The starting design was an antibody Fv of 220 residues, modelled against an Enterobacteriaceae protein containing a type VI secretion system spike protein VgrG3-like C-terminal domain.

Target sequence: MQFDKLVAHTLSETNVDIRYHSHTLNDVVWSTAVQHDHLNNMVINAIKTVGGDVSESKEYDRKLITAIYDGRGRKNDDGNLTYLSKNSKKVQDGVSGRFISEKKEALGRLKDESDY

Starting design: VH: DVQLQESGPSLVKPSQTLSLTCSVTGDAISSRHWSWIRKFPGNRLEYMGYVSDSGNTYYNPSLKSRISITRDTSKNQYYLDLNSVTTEDTATYYCANRLMNYWGQGTLVTVSA VL: DIVLTQSPATLSVTPGNSVSLSCRASQSVGLFLHWYQQKSHESPRLLIKAASSLVSGIPSRFSGSGSGTDFTLSINSVETEDFGMYFCQQVKTDPPTFGGGTKLEIK

Modelled complex:
């Protein structure tokens, strides 16, 4: 997957051009797209969940990163991860813990990122 | 709804500084990147530059050293200064957000002796 | 700078007929091309983003296609409110640049 295609797809489905956002958000969006076969559907859904007018501020990016990781860790009524429900309980628990850790790391990176 | 309105003089003499204000309502200017664009007689559009949500700037190299874009977050306004104008700077000037899905109405500035 | 060449410069059409407007870039811009409409005494209005994505509120008779260097804006069954100027814009590389425009006028 090329980064330009990811950017264009996100812009086509929303009013977000991630090139105008933090480097931290760009990395989270890229890693989410690479790790999932839904071609940005998680990111697009997260943008729609945040809702409201799109902004380019760190505060907006904080909300969007949170929504991305909350979506990746979402569970069905049966307690299985929506996007990994065919995997074992042990694998699902490991992945859920990774998303919590990655979310914390990303939000820390955003807070420390210099303005641009 | 985000709304933008240009204001400033409609007539500027050559060699002077062209100064315009964009007033923004419906959003804080610190939440977005904001642009200036101009349209010359004959329908040629030129992107002039932007100021970011954090106050950083980009300027079109064609305007290098003549252009300055600044802002005042307490007034929710951002500004264009274009130095040393000539009659070739006669144009309609627009403010817009960087995505250019919100535009001001435009203001015609004539540079004439 | 990336040069965008729009053709034709003027397109005369009878309402109800369909038209296509061309925009060609001097180098690849991928999908990073927008289309704008500007009517007399109005500001530009974004119609199509990212080559083919119709902006909310724009009538479905407008569509965009293409990638790389060759792009098309199509208007199916032109209506009287569609007459005016149409501009393409690339946003791949700074500075963003605009095409010279196509004037759509009544035949």
């Amino acid at each position: 997957m090329q980064f330009d295609k990811l950017v264009a797809h996100t812009l086509s489905e929303t009013n977000v051009d991630i090139r105008y956002h933090s480097h931290t958000l760009n990395d989270v969006v890229w890693s989410t797209a690479v790790q999932h076969d839904h071609l940005n559907n998680m990111v697009i859904n997260a943008i729609k969940t945040v809702g409201g007018d799109v902004s380019e501020s760190k505060e907006y990016d904080r909300k969007l990163i949170t929504a991305i990781y909350d979506g990746r860790g979402r569970k069905n009524d049966d307690g299985n991860l929506t996007y990994l429900s065919k995997n074992s309980k042990k694998v699902q628990d490991g992945v859920s813990g990774r998303f919590i850790s990655e979310k914390k790391e990303a939000l820390g990176r955003l807070k420390d990122e210099s303005d641009y | 709804d985000v709304q933008l309105q240009e204001s400033g003089p409609s007539l500027v003499k050559p060699s002077q500084t062209l100064s315009l204000t964009c007033s923004v309502t419906g959003d804080a200017i610190s939440s977005r990147h904001w642009s200036w664009i101009r349209k010359f007689p004959g329908n040629r559009l030129e992107y002039m530059g932007y100021v970011s949500d954090s106050g950083n700037t980009y300027y079109n190299p064609s305007l290098k050293s003549r252009i300055s874009i600044t802002r005042d977050t307490s007034k929710n306004q951002y500004y264009l200064d274009l130095n040393s104008v000539t009659t070739e700077d006669t144009a309609t000037y627009y403010c817009a957000n960087r995505l250019m899905n919100y535009w001001g109405q435009g203001t015609l500035v004539t540079v004439s002796a | 700078d990336i040069v965008l060449t729009q053709s034709p410069a003027t397109l005369s059409v009878t309402p109800g007929n369909s038209v296509s407007l061309s925009c060609r870039a001097s180098q690849s811009v991928g999908l990073f091309l927008h289309w704008y409409q500007q009517k007399s005494h109005e500001s530009p209005r974004l119609l199509i983003k990212a080559a083919s994505s119709l902006v909310s509120g724009i009538p479905s008779r407008f569509s965009g296609s293409g990638s790389g260097t060759d792009f098309t804006l199509s208007i199916n069954s032109v209506e009287t409110e569609d007459f005016g100027m149409y501009f393409c814009q690339q946003v791949k590389t700074d500075p963003p640049t605009f095409g010279g425009g196509t004037k759509l006028e009544i035949k």

VL lay against a target helix running through Asp4, Ala8 and Ser12, and reached the loop residue Arg19. VH met the target's loops, with CDR-H1 beside Val54 and Glu56, CDR-H2 at Asp115 and Tyr116, and CDR-H3 on Tyr20. Binder residues are marked VH or VL and numbered sequentially along each chain, without an antibody numbering scheme. All structures and outcomes here were computed, and none was confirmed by experiment. Each mutant was built from, and compared with, the best design so far, called the parent sequence.

## Mutant 1: VH position 101

With VH Asn101→Arg, the binder was predicted to hold the target less tightly than the parent sequence did. This CDR-H3 asparagine had only grazed target Asn15. Arginine found no lasting partner, and VL Lys49 stopped packing against target Ser12, so the long, charged side chain may have disturbed the fit indirectly.

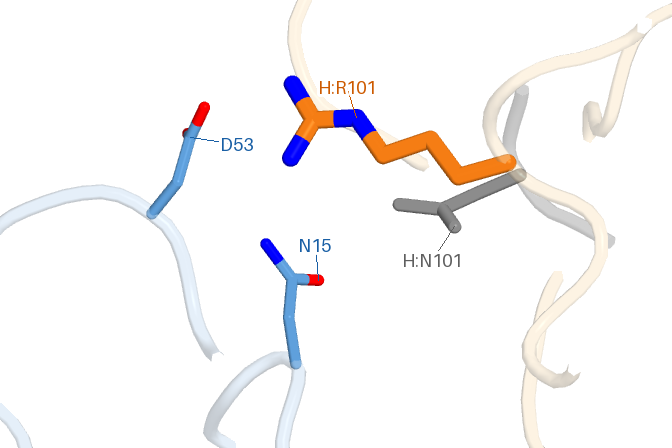
VH Asn101→Arg near target Asn15 and Asp53, with the old side chain gray, the new one orange and target residues blue. In every panel, a dashed line is a polar contact in that particular model; the text goes by what most predictions agree on, which may be fewer bonds.

## Mutant 2: VL position 53

On making VL Ser53→Gln, predicted affinity fell sharply. The CDR-L2 serine had rested on target Ser12 and hydrogen-bonded to its backbone, whereas the mutant could not be placed reliably. Glutamine can also donate a hydrogen bond, but was probably too long for so close an approach to the helix.

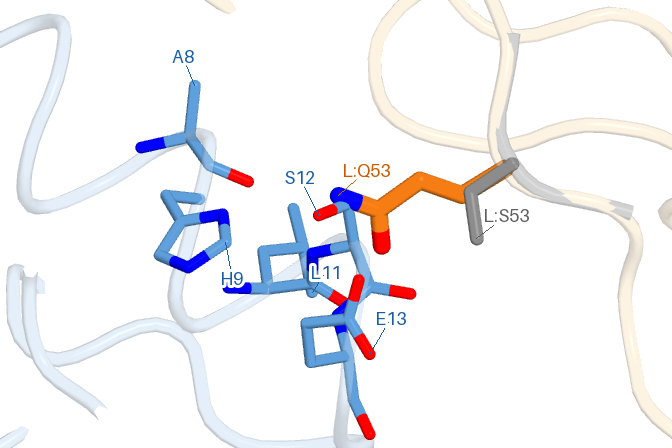
VL Ser53→Gln, overlaid on the parent's pose, near target Leu11, Ser12 and Glu13.

## Mutant 3: VH position 54

VH Ser54→Leu seemed to make little difference to modelled binding and was not kept. Packing at this CDR-H2 position moved from target Asp115 to Tyr116, while VL Ala50 lost touch with target Ser12. Leucine suits an aromatic neighbour, but the gain and losses apparently cancelled.

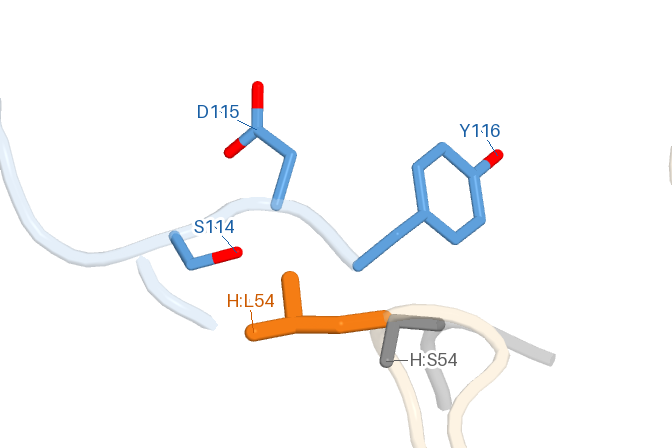
VH Ser54→Leu beside target Ser114, Asp115 and Tyr116.

## Mutant 4: VL position 32

VL Phe32→Leu was predicted to be highly detrimental to binding. The CDR-L1 ring had nestled among target Asp4, Val7, Ala8 and Arg19, and with leucine no dependable binding arrangement emerged. Hydrophobicity alone seemed insufficient, perhaps because a branched side chain cannot cover the same surface as a flat ring.

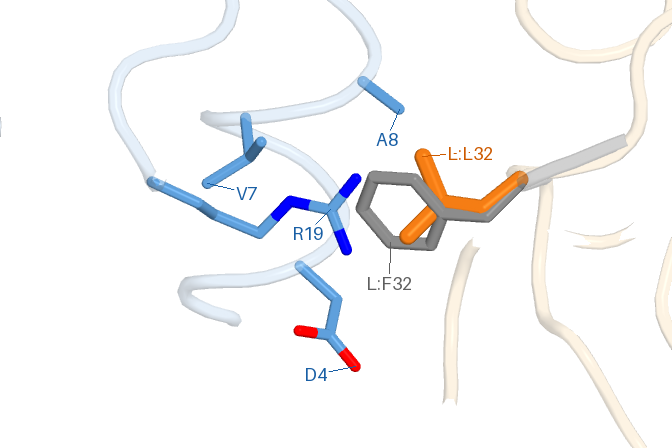
VL Phe32→Leu, overlaid on the parent's pose, among target Asp4, Val7, Ala8 and Arg19.

## Mutant 5: VH position 101

The binder with VH Asn101→Thr was expected to bind about as well as the parent sequence, which was retained. Threonine gave up the faint contact with target Asn15 and made no stable replacement. That contact therefore seemed dispensable, and arginine's earlier cost more likely came from its size or charge.

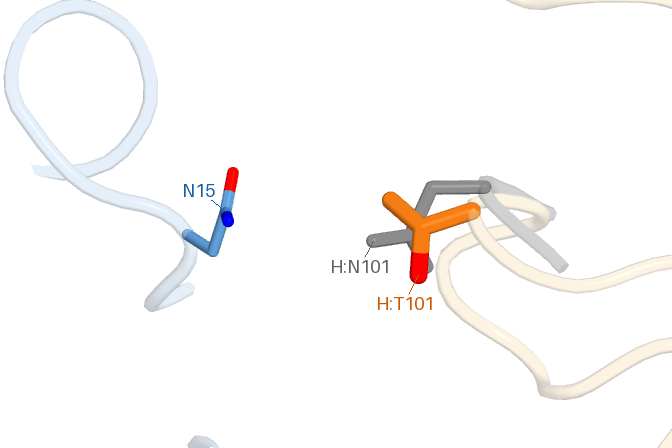
VH Asn101→Thr near target Asn15.

## Mutant 6: CDR-H3 and CDR-L1

With VH Leu99→Gln + VH Asn101→Leu + VL Phe32→Val, computed affinity dropped steeply. In the parent sequence, VH Leu99 lay against target Tyr20, VH Asn101 brushed target Asn15, and VL Phe32 covered the helix. The mutant's placement was uncertain. Losing the ring was a plausible cause, although its effect could not be separated from the others.

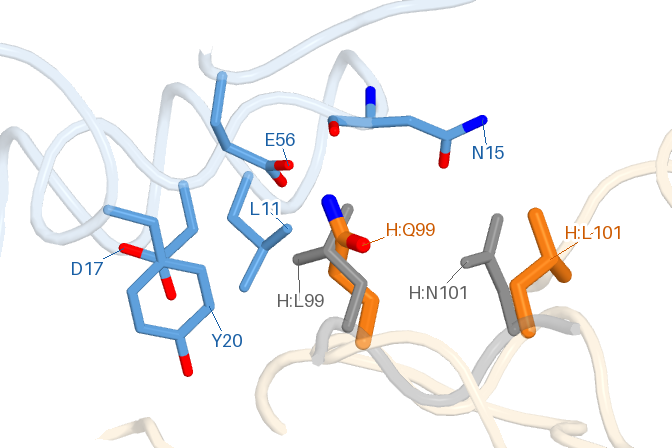
VH Leu99→Gln + VH Asn101→Leu, overlaid on the parent's pose, near target Asn15, Asp17 and Tyr20.

## Mutant 7: CDR-H3 and CDR-L3

VH Leu99→Lys + VL Val91→Ser + VL Asp94→Lys appeared to hurt predicted binding badly, leaving no trustworthy complex. The backbone of VL Val91 had hydrogen-bonded to target Arg19, and VL Asp94 had lacked a regular partner. Putting a charge where VH Leu99 had met target Tyr20 may have been costly, but that mutation was not tested alone.

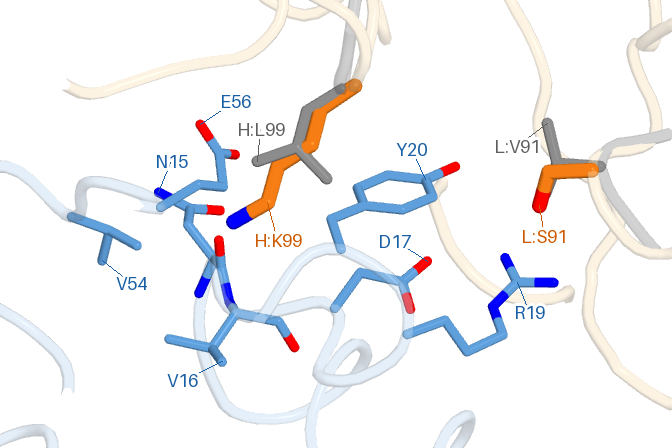
VH Leu99→Lys + VL Val91→Ser, overlaid on the parent's pose, near target Asp17, Arg19 and Tyr20.

## Mutant 8: VL position 32

Relative to the parent sequence, VL Phe32→Tyr was strongly unfavourable for modelled binding. The packing against target Asp4, Val7, Ala8 and Arg19 gave way to an uncertain pose. Tyrosine adds only a hydroxyl, which suggested that the site lacked either room or a hydrogen-bond partner for it.

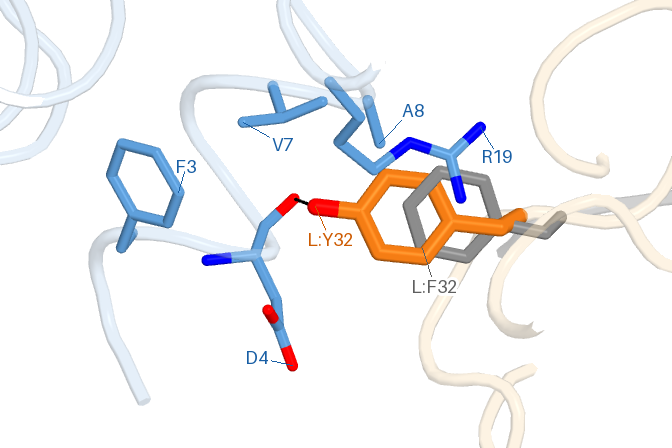
VL Phe32→Tyr among target Phe3, Asp4, Val7, Ala8 and Arg19.

## Mutant 9: CDR-H1, CDR-H2 and CDR-L1

The binder carrying VH His33→Tyr + VH Asn56→Met + VL Phe32→Val was predicted to bind far more weakly. VH His33 had touched target Tyr20 and Glu56, VH Asn56 had bonded to the backbone of target Tyr116, and VL Phe32 had sat on the helix. With separate patches altered together and no reliable structure, the loss could not be assigned to any one.

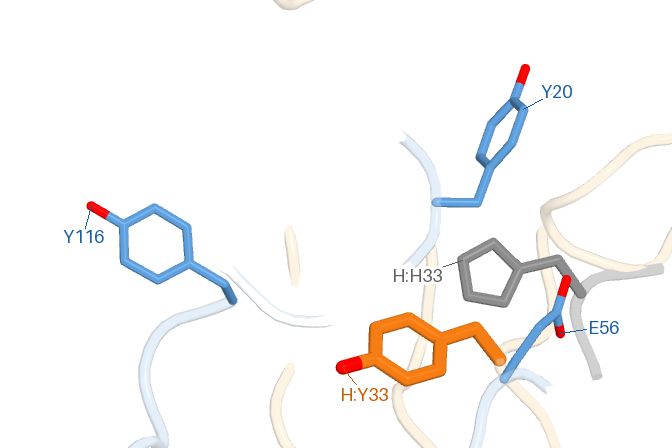
VH His33→Tyr among target Tyr20, Glu56 and Tyr116.

## Mutant 10: VH position 33

After VH His33→Met, expected affinity decreased greatly. The CDR-H1 histidine had packed against target Tyr20 and Glu56, with its backbone hydrogen-bonded to the latter, and the mutant found no convincing position. Methionine offers the same backbone, so the compact, polar ring was probably what mattered.

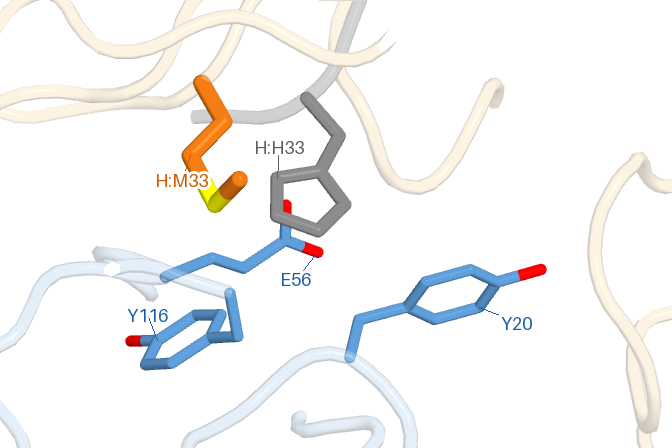
VH His33→Met among target Tyr20, Glu56 and Tyr116.

## Mutant 11: CDR-H1, CDR-L1 and CDR-L2

VH Arg32→Lys + VL Leu31→Arg + VL Ser53→Lys looked very damaging to computed binding. The original residues had engaged the target at the Val54 backbone, Ala8 and Ser12, respectively, and the new contacts could not be established. Long, charged side chains may have crowded the helix, in line with the earlier glutamine at VL position 53.

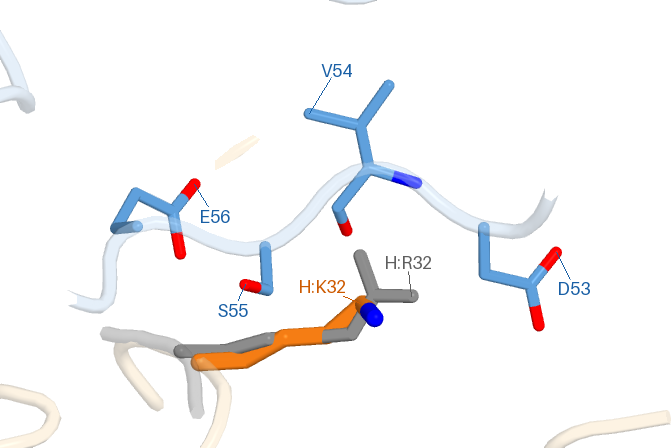
VH Arg32→Lys, overlaid on the parent's pose, beside target Asp53, Val54, Ser55 and Glu56.

## Mutant 12: CDR-H1 and CDR-L3

VH Ala28→Ser + VH Ser31→Asn + VL Val91→Ser was predicted to benefit binding, and all three mutations entered the parent sequence. VH position 28 made no lasting contact before or after. VH Asn31 kept the backbone-to-backbone hydrogen bond with target Glu56 and added a bond from its own backbone to target Ser55.

VL Ser91 preserved the backbone bond to target Arg19 and also bonded to it through the hydroxyl, which valine lacks. These polar additions plausibly explained the gain, though no mutation was isolated. The same serine had been present in mutant 7, a reminder that a combination's outcome says little about each member.

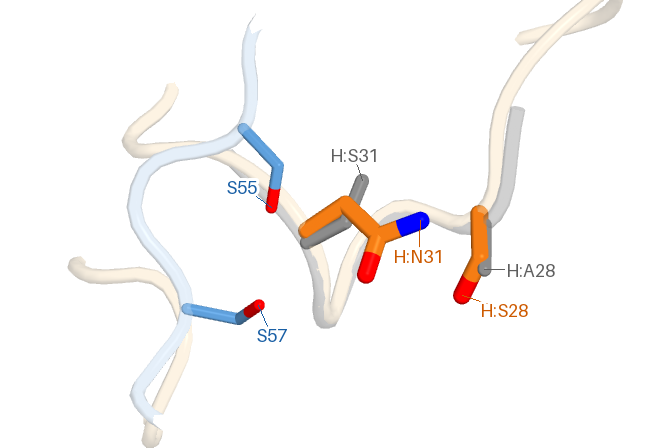
VH Ser31→Asn + VH Ala28→Ser, shown with target Ser55 and Ser57.

## Mutant 13: VH position 56

With VH Asn56→Lys, the binder was expected to hold the target about as tightly as before, and the mutation was not carried forward. The CDR-H2 asparagine had bonded to the backbone of target Asp115 and leaned on Tyr116, whereas lysine merely skimmed Asp115. The contacts did not explain why this loss was tolerated.

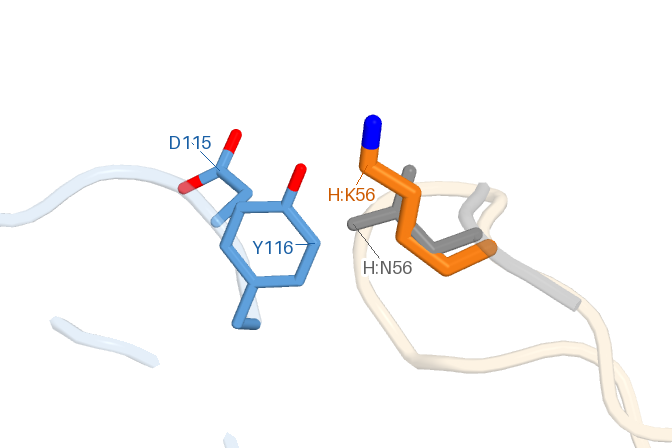
VH Asn56→Lys beside target Asp115 and Tyr116.

## Mutant 14: the VH loops

With VH Asn31→Pro + VH Asn56→Ser + VH Leu99→Phe, predicted affinity fell a long way. The replaced residues had met target Ser55 and Glu56, Asp115 and Tyr116, and Tyr20, and no credible pose remained. Proline removes a backbone hydrogen-bond donor and restricts loop shape, while phenylalanine might have crowded target Tyr20. Either could have contributed.

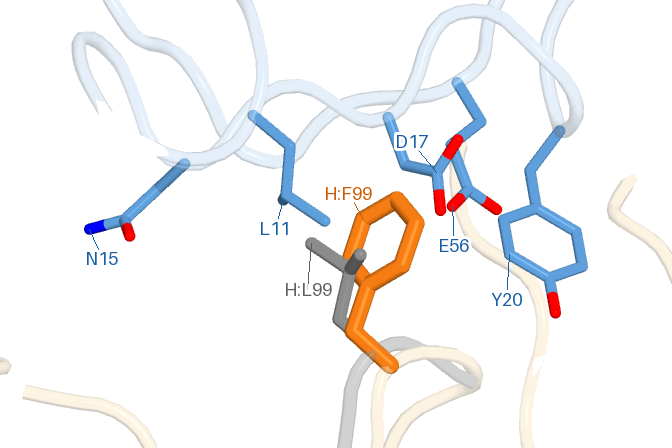
VH Leu99→Phe near target Leu11, Asn15, Asp17 and Tyr20.

## Mutant 15: CDR-H2 and CDR-L1

VH Ser54→Thr + VH Asn56→Asp + VL Phe32→His seemed to weaken modelled binding severely, and the complex was poorly defined. Both VH residues had contacted target Asp115 and Tyr116, where a new aspartate risked charge repulsion. Histidine also brought a smaller, more polar ring to the position facing target Val7 and Ala8. The share due to each remained unknown.

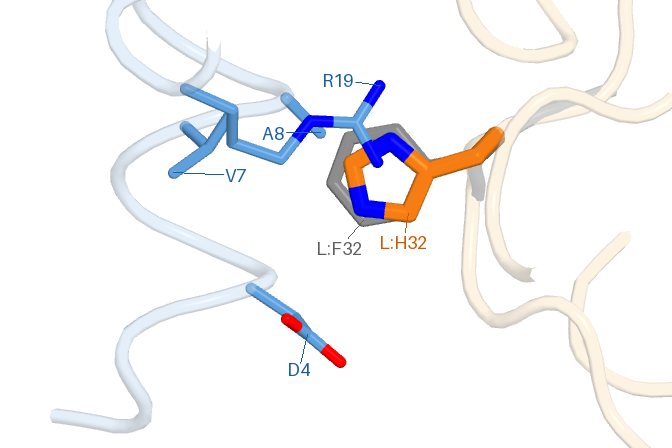
VL Phe32→His, overlaid on the parent's pose, among target Asp4, Val7, Ala8 and Arg19.

## Mutant 16: VH position 53

VH Asp53→Tyr was favourable for predicted binding and became part of the parent sequence. The CDR-H2 aspartate had made only glancing contact with target Glu56, Ser57, Lys58 and Tyr116. Tyrosine packed against target Ser57, Asp115 and Tyr116 and hydrogen-bonded to Asp115. It probably helped by filling space while removing a negative charge from an acidic neighbourhood.

CDR-H1 adjusted too. VH Asn31 settled against target Ser55, and VH Arg32 packed against target Val54 while its hydrogen bond moved from that residue's backbone to the backbone of target Asp53.

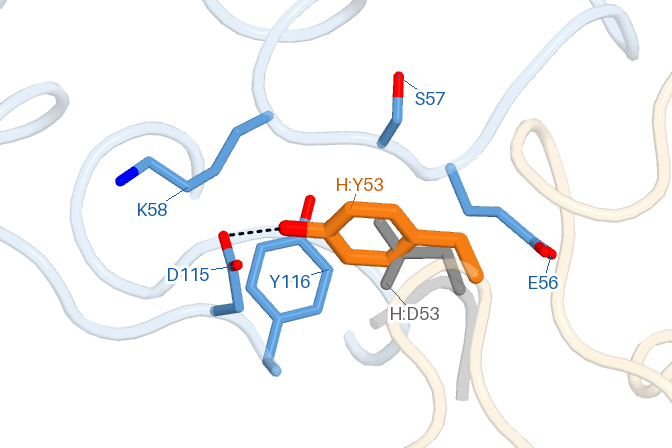
VH Asp53→Tyr among target Glu56, Ser57, Lys58, Asp115 and Tyr116.

## Mutant 17: CDR-H2 and CDR-L3

The binder with VH Tyr53→Pro + VH Ser54→His + VL Ser91→Arg was predicted to bind less well than the parent sequence. VH Pro53 touched target Glu56 and Ser57 but lacked tyrosine's hydrogen bond to Asp115. VH His54 packed against target Lys58, Asp115 and Tyr116 without serine's bond to the Tyr116 backbone, and VL Arg91 kept only its backbone bond to target Arg19. VH Leu99 also shifted from target Tyr20 to Asn15. The new contacts apparently did not repay those lost.

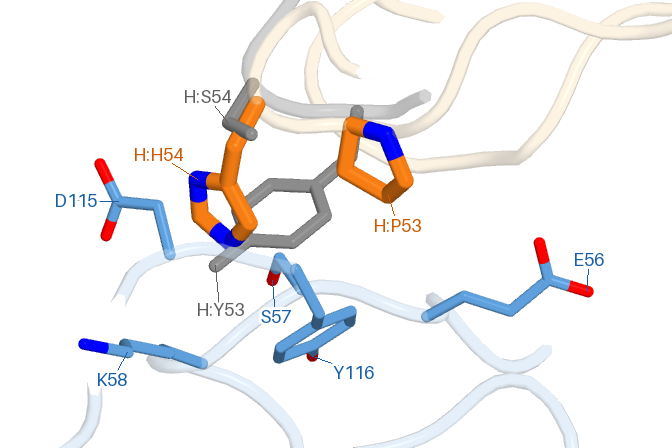
VH Tyr53→Pro + VH Ser54→His near target Glu56, Ser57, Lys58, Asp115 and Tyr116.

## Mutant 18: CDR-H1 and CDR-H2

After VH Asp27→Arg + VH Tyr53→Gly + VH Asn56→Gly, computed affinity decreased sharply. VH Asp27 had hardly reached target Val54, while arginine formed a salt bridge with target Asp53. However, VH Arg32 lost its own bridge to that residue, and neither glycine maintained contact with target Asp115 or Tyr116. Stripping CDR-H2 of these side chains probably outweighed what was only an exchange of salt bridges.

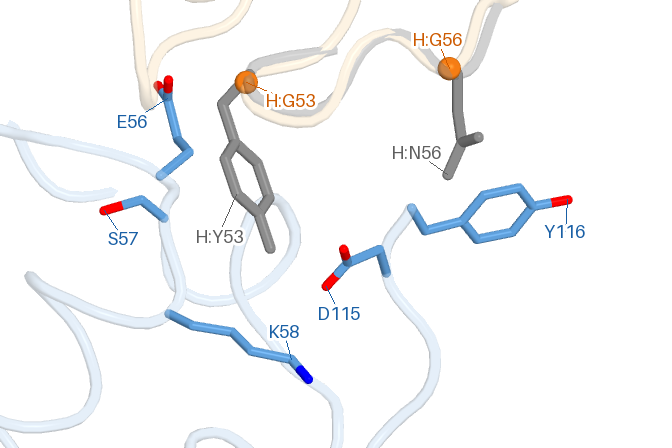
VH Tyr53→Gly + VH Asn56→Gly near target Ser57, Asp115 and Tyr116.

## The final design and what the target wanted

The best design was mutant 16, which carried VH Ala28→Ser + VH Ser31→Asn + VH Asp53→Tyr + VL Val91→Ser. It was predicted to bind far better than the starting design, with a confidently modelled interface.

Final design: VH: DVQLQESGPSLVKPSQTLSLTCSVTGDSISNRHWSWIRKFPGNRLEYMGYVSYSGNTYYNPSLKSRISITRDTSKNQYYLDLNSVTTEDTATYYCANRLMNYWGQGTLVTVSA VL: DIVLTQSPATLSVTPGNSVSLSCRASQSVGLFLHWYQQKSHESPRLLIKAASSLVSGIPSRFSGSGSGTDFTLSINSVETEDFGMYFCQQSKTDPPTFGGGTKLEIK

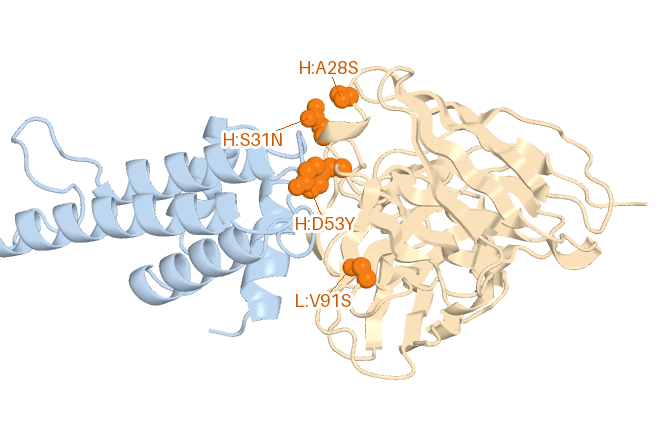
The whole final complex, with the target pale blue, the binder pale orange and side chains that differ from the start as orange spheres.

Along the target's helix, the predictions favoured phenylalanine at VL 32, where neither leucine nor tyrosine could substitute, and a small hydrogen-bonding serine at VL 53. VL Leu31, VL Lys49 and the salt bridge from VL Lys92 to target Asp4 completed that face, though none was tested alone. Around target Tyr20 and Glu56, they favoured histidine at VH 33, with VH Arg98 and Leu99 packed against the target's ring.

The clearest predicted gain from a single mutation came from tyrosine at VH 53, an aromatic hydrogen-bond donor facing target Asp115 and Tyr116. Small polar residues at VH 31 and VL 91 were favoured as part of a group, and VH Arg32 supplied a positive partner for target Asp53. VH positions 54, 56 and 101 each tolerated a substitution without gain. The predictions argued against replacing VL Phe32 or VH His33, lengthening VL Ser53, placing arginine at VH 101, or cutting the contacting side chains of CDR-H2 back to glycine.